# Mutating a nanobody against a Eubacteriales redox-active protein

Our target was a redox-active protein of the C_GCAxxG_C_C family from Eubacteriales, and the sequence shown may be just one domain of it.

Target: MKRLAYKYYCEGYGCGQCIIKAADEKYGLNLNSDLLRAAGALGNGCGYGGICTALTSAIMIFGIMFDEITAKSLRITFLEDFNGKYNNFNCCSLSAKFDCGDIIEYAADIADRLIAAELEKNHSSRL

Starting nanobody (VHH): QVQLQESGGGLVQAGGSLRLSCTASGRTDSIELMGWFRQAPGKDREFVAAINRKGTRTDNAGSVKGRFTISRDNAKNTVYLQMNSLKPEDTAVYYCAALGPHGDGGPGGYDYWGQGTQVTVSS

Predicted starting complex, target first:
Amino acid sequence: MKRLAYKYYCEGYGCGQCIIKAADEKYGLNLNSDLLRAAGALGNGCGYGGICTALTSAIMIFGIMFDEITAKSLRITFLEDFNGKYNNFNCCSLSAKFDCGDIIEYAADIADRLIAAELEKNHSSRL
Amino acid sequence: QVQLQESGGGLVQAGGSLRLSCTASGRTDSIELMGWFRQAPGKDREFVAAINRKGTRTDNAGSVKGRFTISRDNAKNTVYLQMNSLKPEDTAVYYCAALGPHGDGGPGGYDYWGQGTQVTVSS
């Protein structure tokens, strides 16, 4: 997901859209275009510099791919990892200090590792 | 609040080279990416290349990889597209674009656009 997300970022997709497109391509999810449009509307921390949309979009992918209990567990692990590197979740703070391309890639990399590990468990995922 | 000015377009024979320039003015401290897009007559606008704020990372479309090089001079707020081994298929209007941290996404996605410069490659 990491390189795919950066490619989509360079092509002009929004921060959350990059994550959604990268997941869709790698895991063959056949996602509805309405999700991509919705993620575009939520960009830039809902337009107010709130929570980074790359993070919320990754969490939505967990909810699409897995049951709600599993998705919430992955969400916690995902956010703990991201916080360990960046010590912030807010678009306004992150974009002021860091390259948004690097943030998108790191979020995509964590999400990809967690998804891959979950799919390897007993092969019982809801694909 | 960001203005982009392209220059360096023109007519060139196949196999030739051309260098495009894009100078940014206004609130340039908010720019995360600068890039080049192109649009041939009757076709959709397509991504060509992008470079990050620091100039440490670039990305190129597959169709131009190895032939086109994007670079920047941060002191001048200028981005360059060096186009080598030009083909008739490269004939298009080339647009400079800039993406800020608060871009909303969507078709073309970049927040700021230049007016474009024509590149024509004759066979």

The site combined a helical stretch of the target, from Y6 to E11, with the loop after it, the loop residue N44, and the helices and loop between C91 and E105. Numbering runs sequentially along each chain and follows no antibody scheme.

All structures and binding effects here were inferred by computation, and none was observed experimentally. Each mutant was built on, and compared with, the best design so far, which we'll call the template.

## 1. L33V

We began in the nanobody's CDR1, where L33 lay against the target's Y9 and C10. With L33V, predicted affinity fell sharply. The mutant had no reliable pose, so its contacts were unknown, but the shorter, β-branched valine may have fitted this hydrophobic patch poorly.

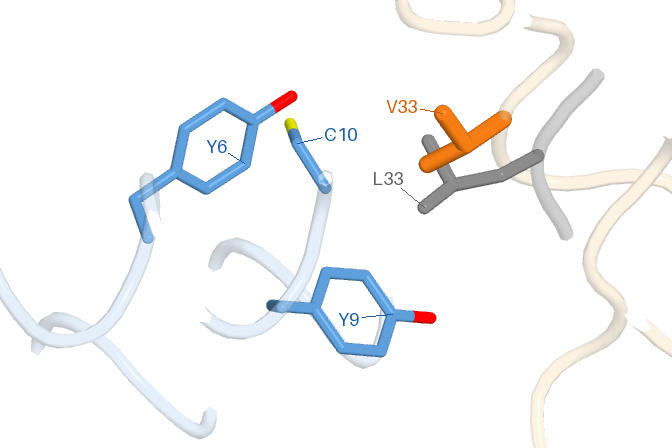
L33V near the target's Y6, Y9 and C10, with the old side chain in gray, the new one in orange and target residues in blue. These views use one predicted model apiece and draw its polar contacts as dashes; the text follows the consensus of the predictions, so the two can differ.

## 2. Y110W

Over in CDR3, Y110 rested on the target's C10 and G12 and hydrogen-bonded to the C10 backbone. Y110W was expected to be a much weaker binder. The complex could not be modelled with confidence. Tryptophan is bulkier and has no hydroxyl, so it probably could not reproduce tyrosine's fit.

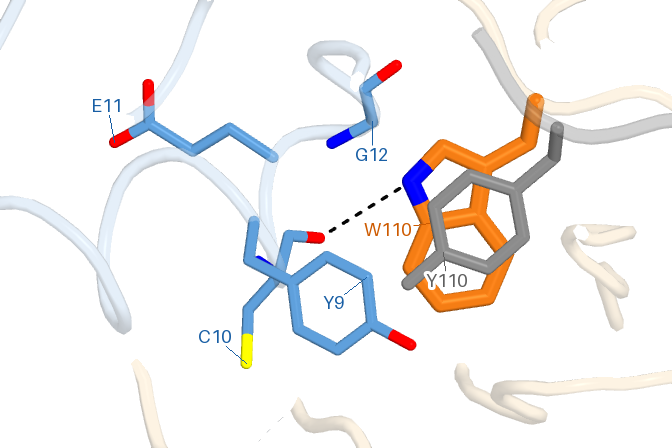
Y110W beside target residues Y9, C10, E11 and G12.

## 3. G103S+G106L

Both of these CDR3 glycines only grazed the target, G103 at N44 and G106 at G12 and Q17. Together, the mutations left predicted affinity essentially unchanged. S103 still brushed N44 and L106 found no lasting contact, so the added side chains apparently contributed little.

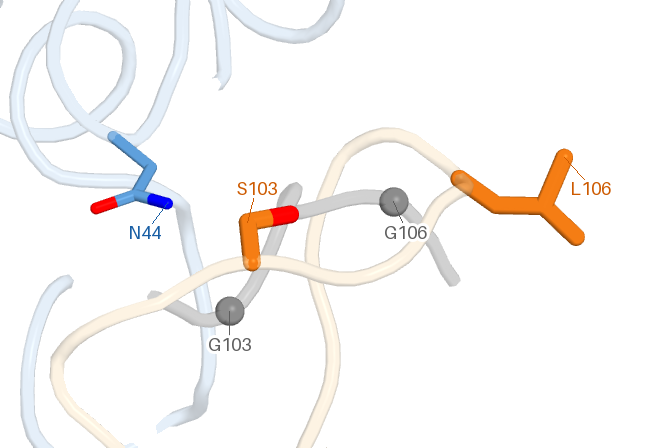
G103S+G106L with the target's N44.

## 4. R57V

In CDR2, R57 leaned on the target's Y6 and formed salt bridges with D102 and E105. R57V was predicted to impair binding severely. No dependable pose emerged, but valine has neither the positive charge to pair with those acids nor arginine's reach, which could explain the loss.

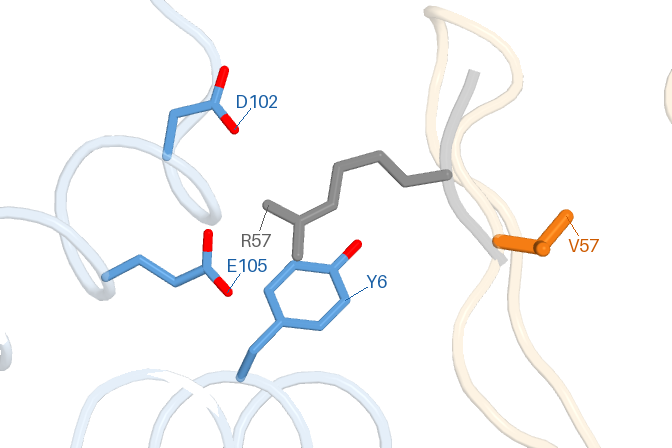
R57V laid onto the template's pose, with target residues Y6, D102 and E105.

## 5. G108R

G108, in CDR3, made only glancing contact with the target's E11 and G12. G108R was predicted to bind about as well as the template, which we kept. Although E11 offered an opposite charge, the arginine engaged no target residue consistently.

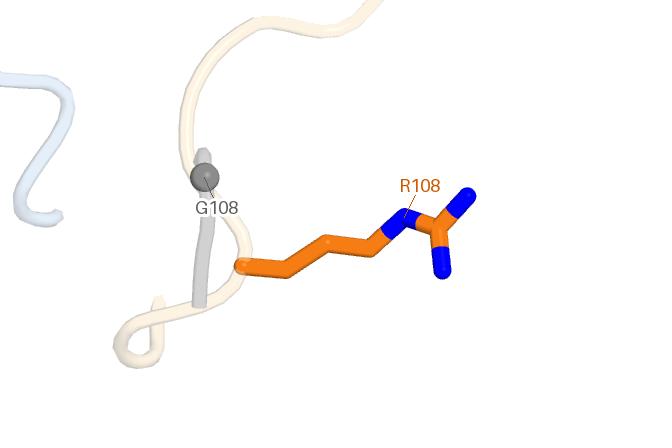
G108R, with no target residue close enough to be drawn.

## 6. Y110K

Here lysine replaced the nanobody tyrosine that covered the target's C10 and G12 and bonded to the C10 backbone. Predicted affinity dropped steeply, and the binding geometry was left uncertain. A flexible, charged chain was probably a poor substitute for a flat ring carrying a well-placed hydroxyl.

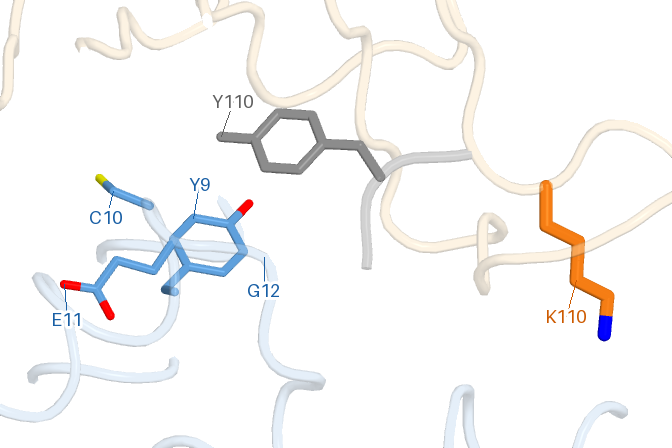
Y110K superimposed on the template's pose, with target residues Y9, C10, E11 and G12.

## 7. L33R

Next, arginine took the place of the CDR1 leucine that sat on the target's Y9 and C10. This mutation was expected to reduce affinity greatly. With no trustworthy pose, we could only infer that a long, charged side chain was ill suited to a largely nonpolar patch.

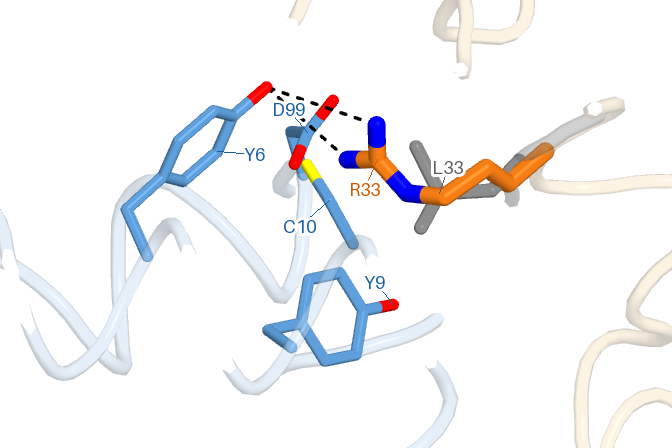
L33R among the target's Y6, Y9, C10 and D99.

## 8. Y110M

Methionine was also tried in place of Y110, with its hydrogen bond and packing at the target's C10 and G12. Y110M was predicted to bind more weakly. M110 stayed on G12 but lost C10 altogether, while the framework's F37 picked up the target's E11. A hydrophobic chain seemed to do only part of tyrosine's job.

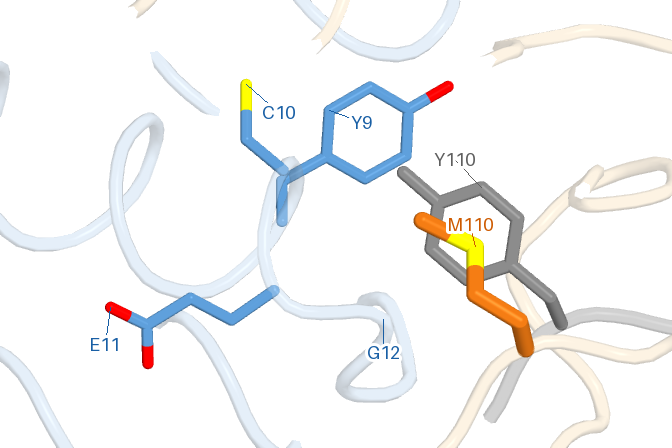
Y110M alongside target residues Y9, C10, E11 and G12.

## 9. E32S

E32, in CDR1, held its negative charge close to another, the target's D99. E32S made no real difference to predicted affinity, so the template stayed. Serine removed the like-charge pairing but merely brushed the target's Y9, suggesting that losing the charge was not enough in itself.

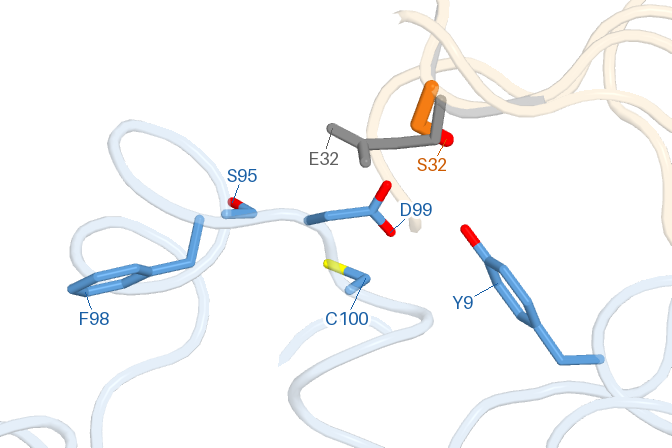
E32S with the target's Y9, S95, F98, D99 and C100.

## 10. L33F

This mutant put an aromatic ring where the nanobody's L33 had met the target's Y9 and C10. L33F was expected to be a weaker binder.

Yet F33 kept both partners and added Y6. The nanobody's R53 also gained a salt bridge to D99, and its P101 a backbone hydrogen bond to Y9, although A50 came away from C10. These contacts did not readily explain the result; perhaps the ring disturbed a fit that suited leucine.

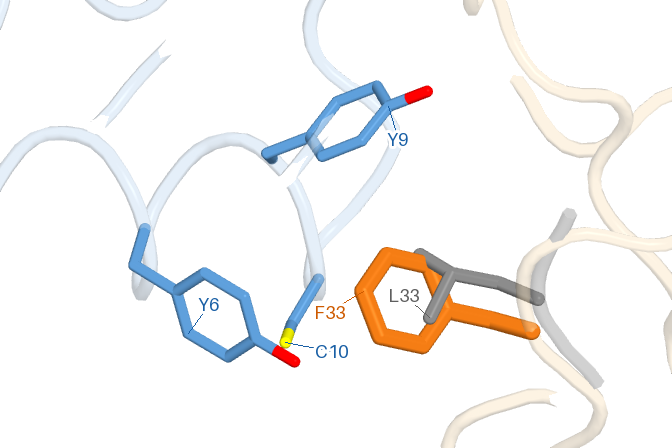
L33F next to target residues Y6, Y9 and C10.

## 11. D59Y+G100T

D59, in CDR2, lay against the target's C10, while G100, in CDR3, had no persistent contact. The pair of mutations was predicted to improve binding and gave us a new template.

Y59 packed against both K7 and C10, whereas T100 stayed clear of the target. A ring covering C10 and lysine's hydrocarbon stem was a plausible reason, but neither mutation was tested alone, and threonine could have acted through the shape of the loop.

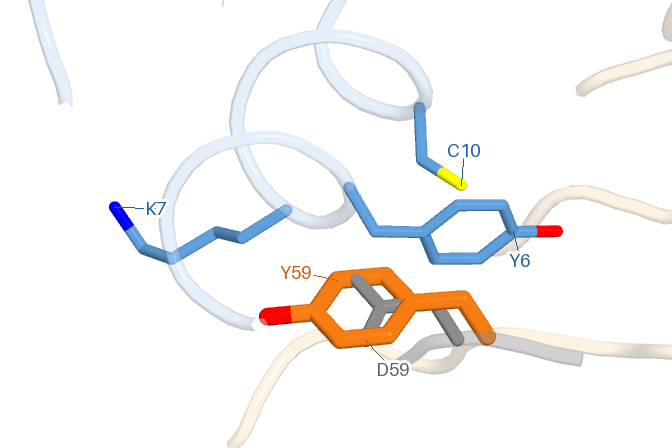
D59Y with the target's Y6, K7 and C10.

## 12. L99F

The nanobody's L99, in CDR3, rested on the target's Y9. With L99F, predicted affinity rose, and the mutation was carried forward. F99 kept Y9 and also reached C15, so the larger ring probably filled hydrophobic space that leucine had left open.

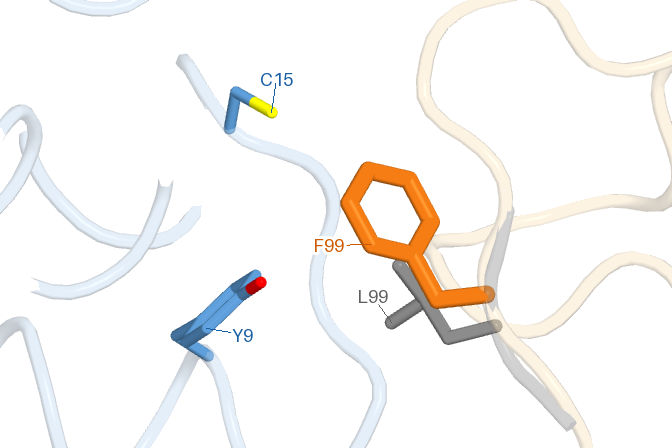
L99F with target residues Y9 and C15.

## 13. R57G

In this template, the nanobody's R57 still lay along the target's Y6 and formed a salt bridge with E105. R57G was predicted to bind far more weakly. Glycine scarcely touched Y6, and the salt bridge was gone. As with valine, the likely cost was losing charge and reach together.

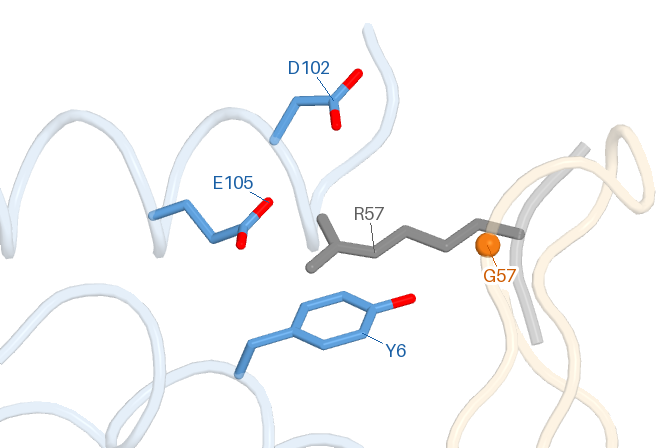
R57G near the target's Y6, D102 and E105.

## 14. E32Q

By now the nanobody's E32 packed against the target's C100 and hydrogen-bonded to its backbone, while remaining near the negative D99. E32Q was expected to enhance affinity, and this mutant became the template.

Q32 kept the packing and hydrogen-bonded to the backbones of S95, F98 and C100. An amide can both donate and accept hydrogen bonds, and it avoids repulsion from D99. Serine, tried on the earlier template, was also neutral but probably too short for this role.

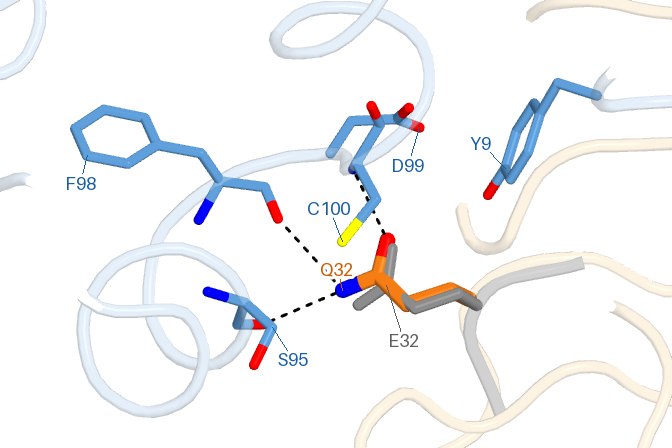
E32Q among target residues Y9, S95, F98, D99 and C100.

## 15. P107R

P107, in CDR3, had no regular partner on the target. Predicted affinity held level with P107R, and we did not keep it. The arginine found no partner either, so its charge presumably had little to act on.

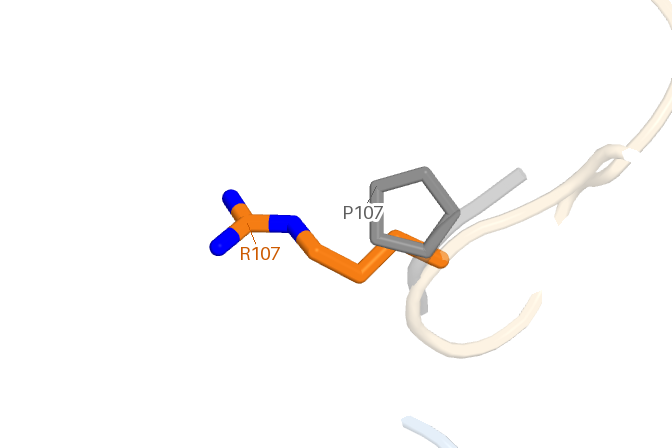
P107R, with no target residue near enough to show.

## 16. S30D

Back in CDR1, S30 made no sustained contact with the target. S30D was expected to bind much like the template and was set aside. The aspartate also remained off the interface, which probably explained the indifference.

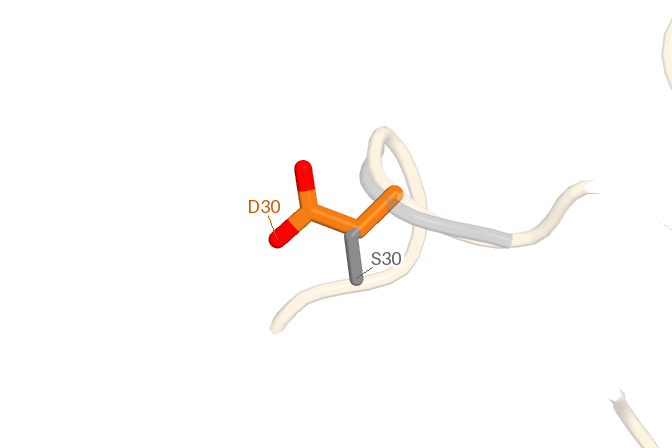
S30D, with no target residue within drawing range.

## 17. Q32P+G109Y

The nanobody's Q32 packed on the target's C100 and bonded to the backbones of S95, F98 and C100. G109, in CDR3, shared a backbone-to-backbone hydrogen bond with the target's G12. The double mutant was expected to be a far weaker binder.

P32 only skimmed Y9. Y109 kept the G12 bond, packed on Y13 and G14, and hydrogen-bonded to the G40 backbone. Elsewhere in the nanobody, F99 gained G12, but F37 lost E11 and P101 lost S95. Losing glutamine's hydrogen bonds may have outweighed the additions, though we could not separate the two mutations' effects.

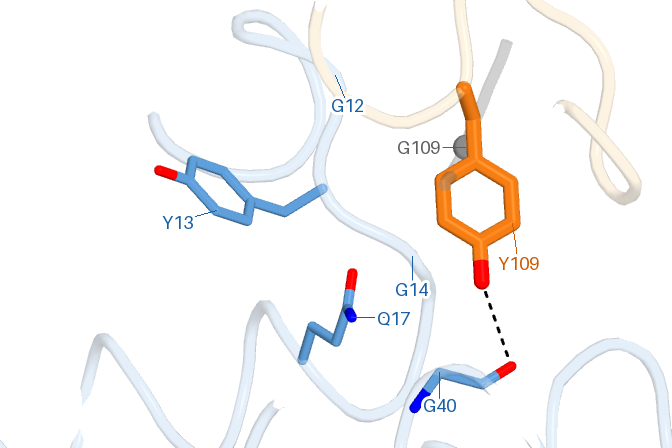
G109Y with the target's G12, Y13, G14, Q17 and G40.

## 18. T100Q

T100, in CDR3, lightly touched the target's N44. T100Q had no appreciable effect on predicted affinity, so threonine stayed. Glutamine made no stable contact, suggesting that the light touch had mattered little.

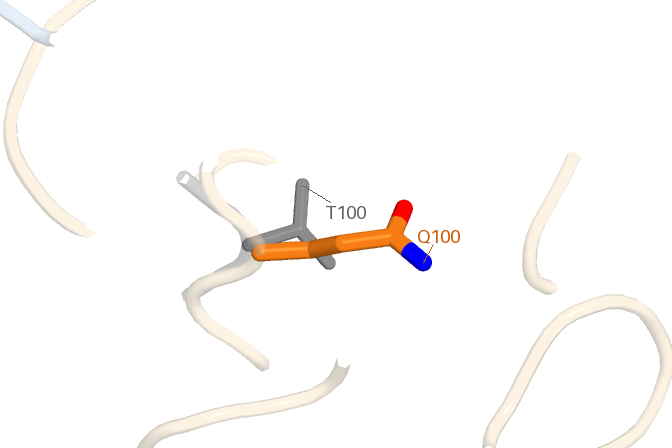
T100Q, with no target residue close enough to appear.

## The resulting design

The best design overall was E32Q+D59Y+L99F+G100T. It was predicted to bind far more tightly than the starting nanobody, and its interface was modelled with confidence.

Final sequence: QVQLQESGGGLVQAGGSLRLSCTASGRTDSIQLMGWFRQAPGKDREFVAAINRKGTRTYNAGSVKGRFTISRDNAKNTVYLQMNSLKPEDTAVYYCAAFTPHGDGGPGGYDYWGQGTQVTVSS

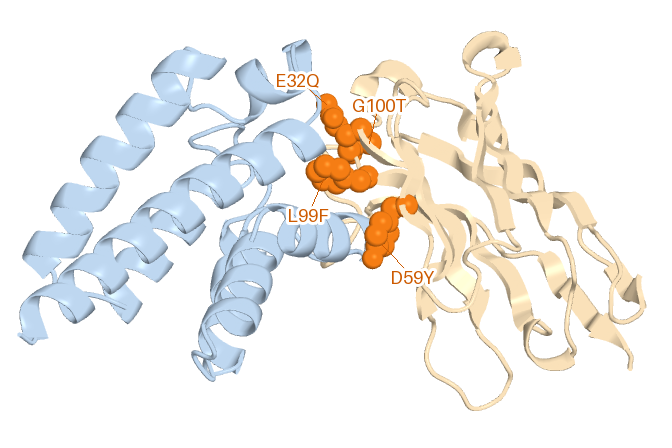
The whole final complex, with the target in pale blue, the nanobody in pale orange and side chains that differ from the start as orange spheres.

## What this target wanted

The predictions favored close packing around the target's Y9 and C10. Nanobody position 33 did best with leucine, ahead of smaller, larger or charged replacements. Position 110 preferred tyrosine, which combined packing with a hydrogen bond to the C10 backbone. Phenylalanine at 99 spanned Y9 and C15, and tyrosine at 59 covered K7 and C10, although its predicted benefit came jointly with G100T.

On the acidic side of the site, the predictions favored arginine at 57, reaching Y6 and E105, and neutral glutamine at 32, bonding to the backbone around D99. The nanobody's F37, F47, A50, P101 and H102 added packing but were never mutated, while G103 and G109 supplied backbone hydrogen bonds.

The models argued against shortening R57, replacing L33 or Y110 with the residues tried, or combining Q32P with G109Y. They saw little to gain from new side chains at 30, 103 or 106 to 108, and in L33F, extra contacts came with weaker predicted binding. What they favored was to preserve the anchors at 33, 57 and 110 and add well-matched packing and hydrogen bonds around them.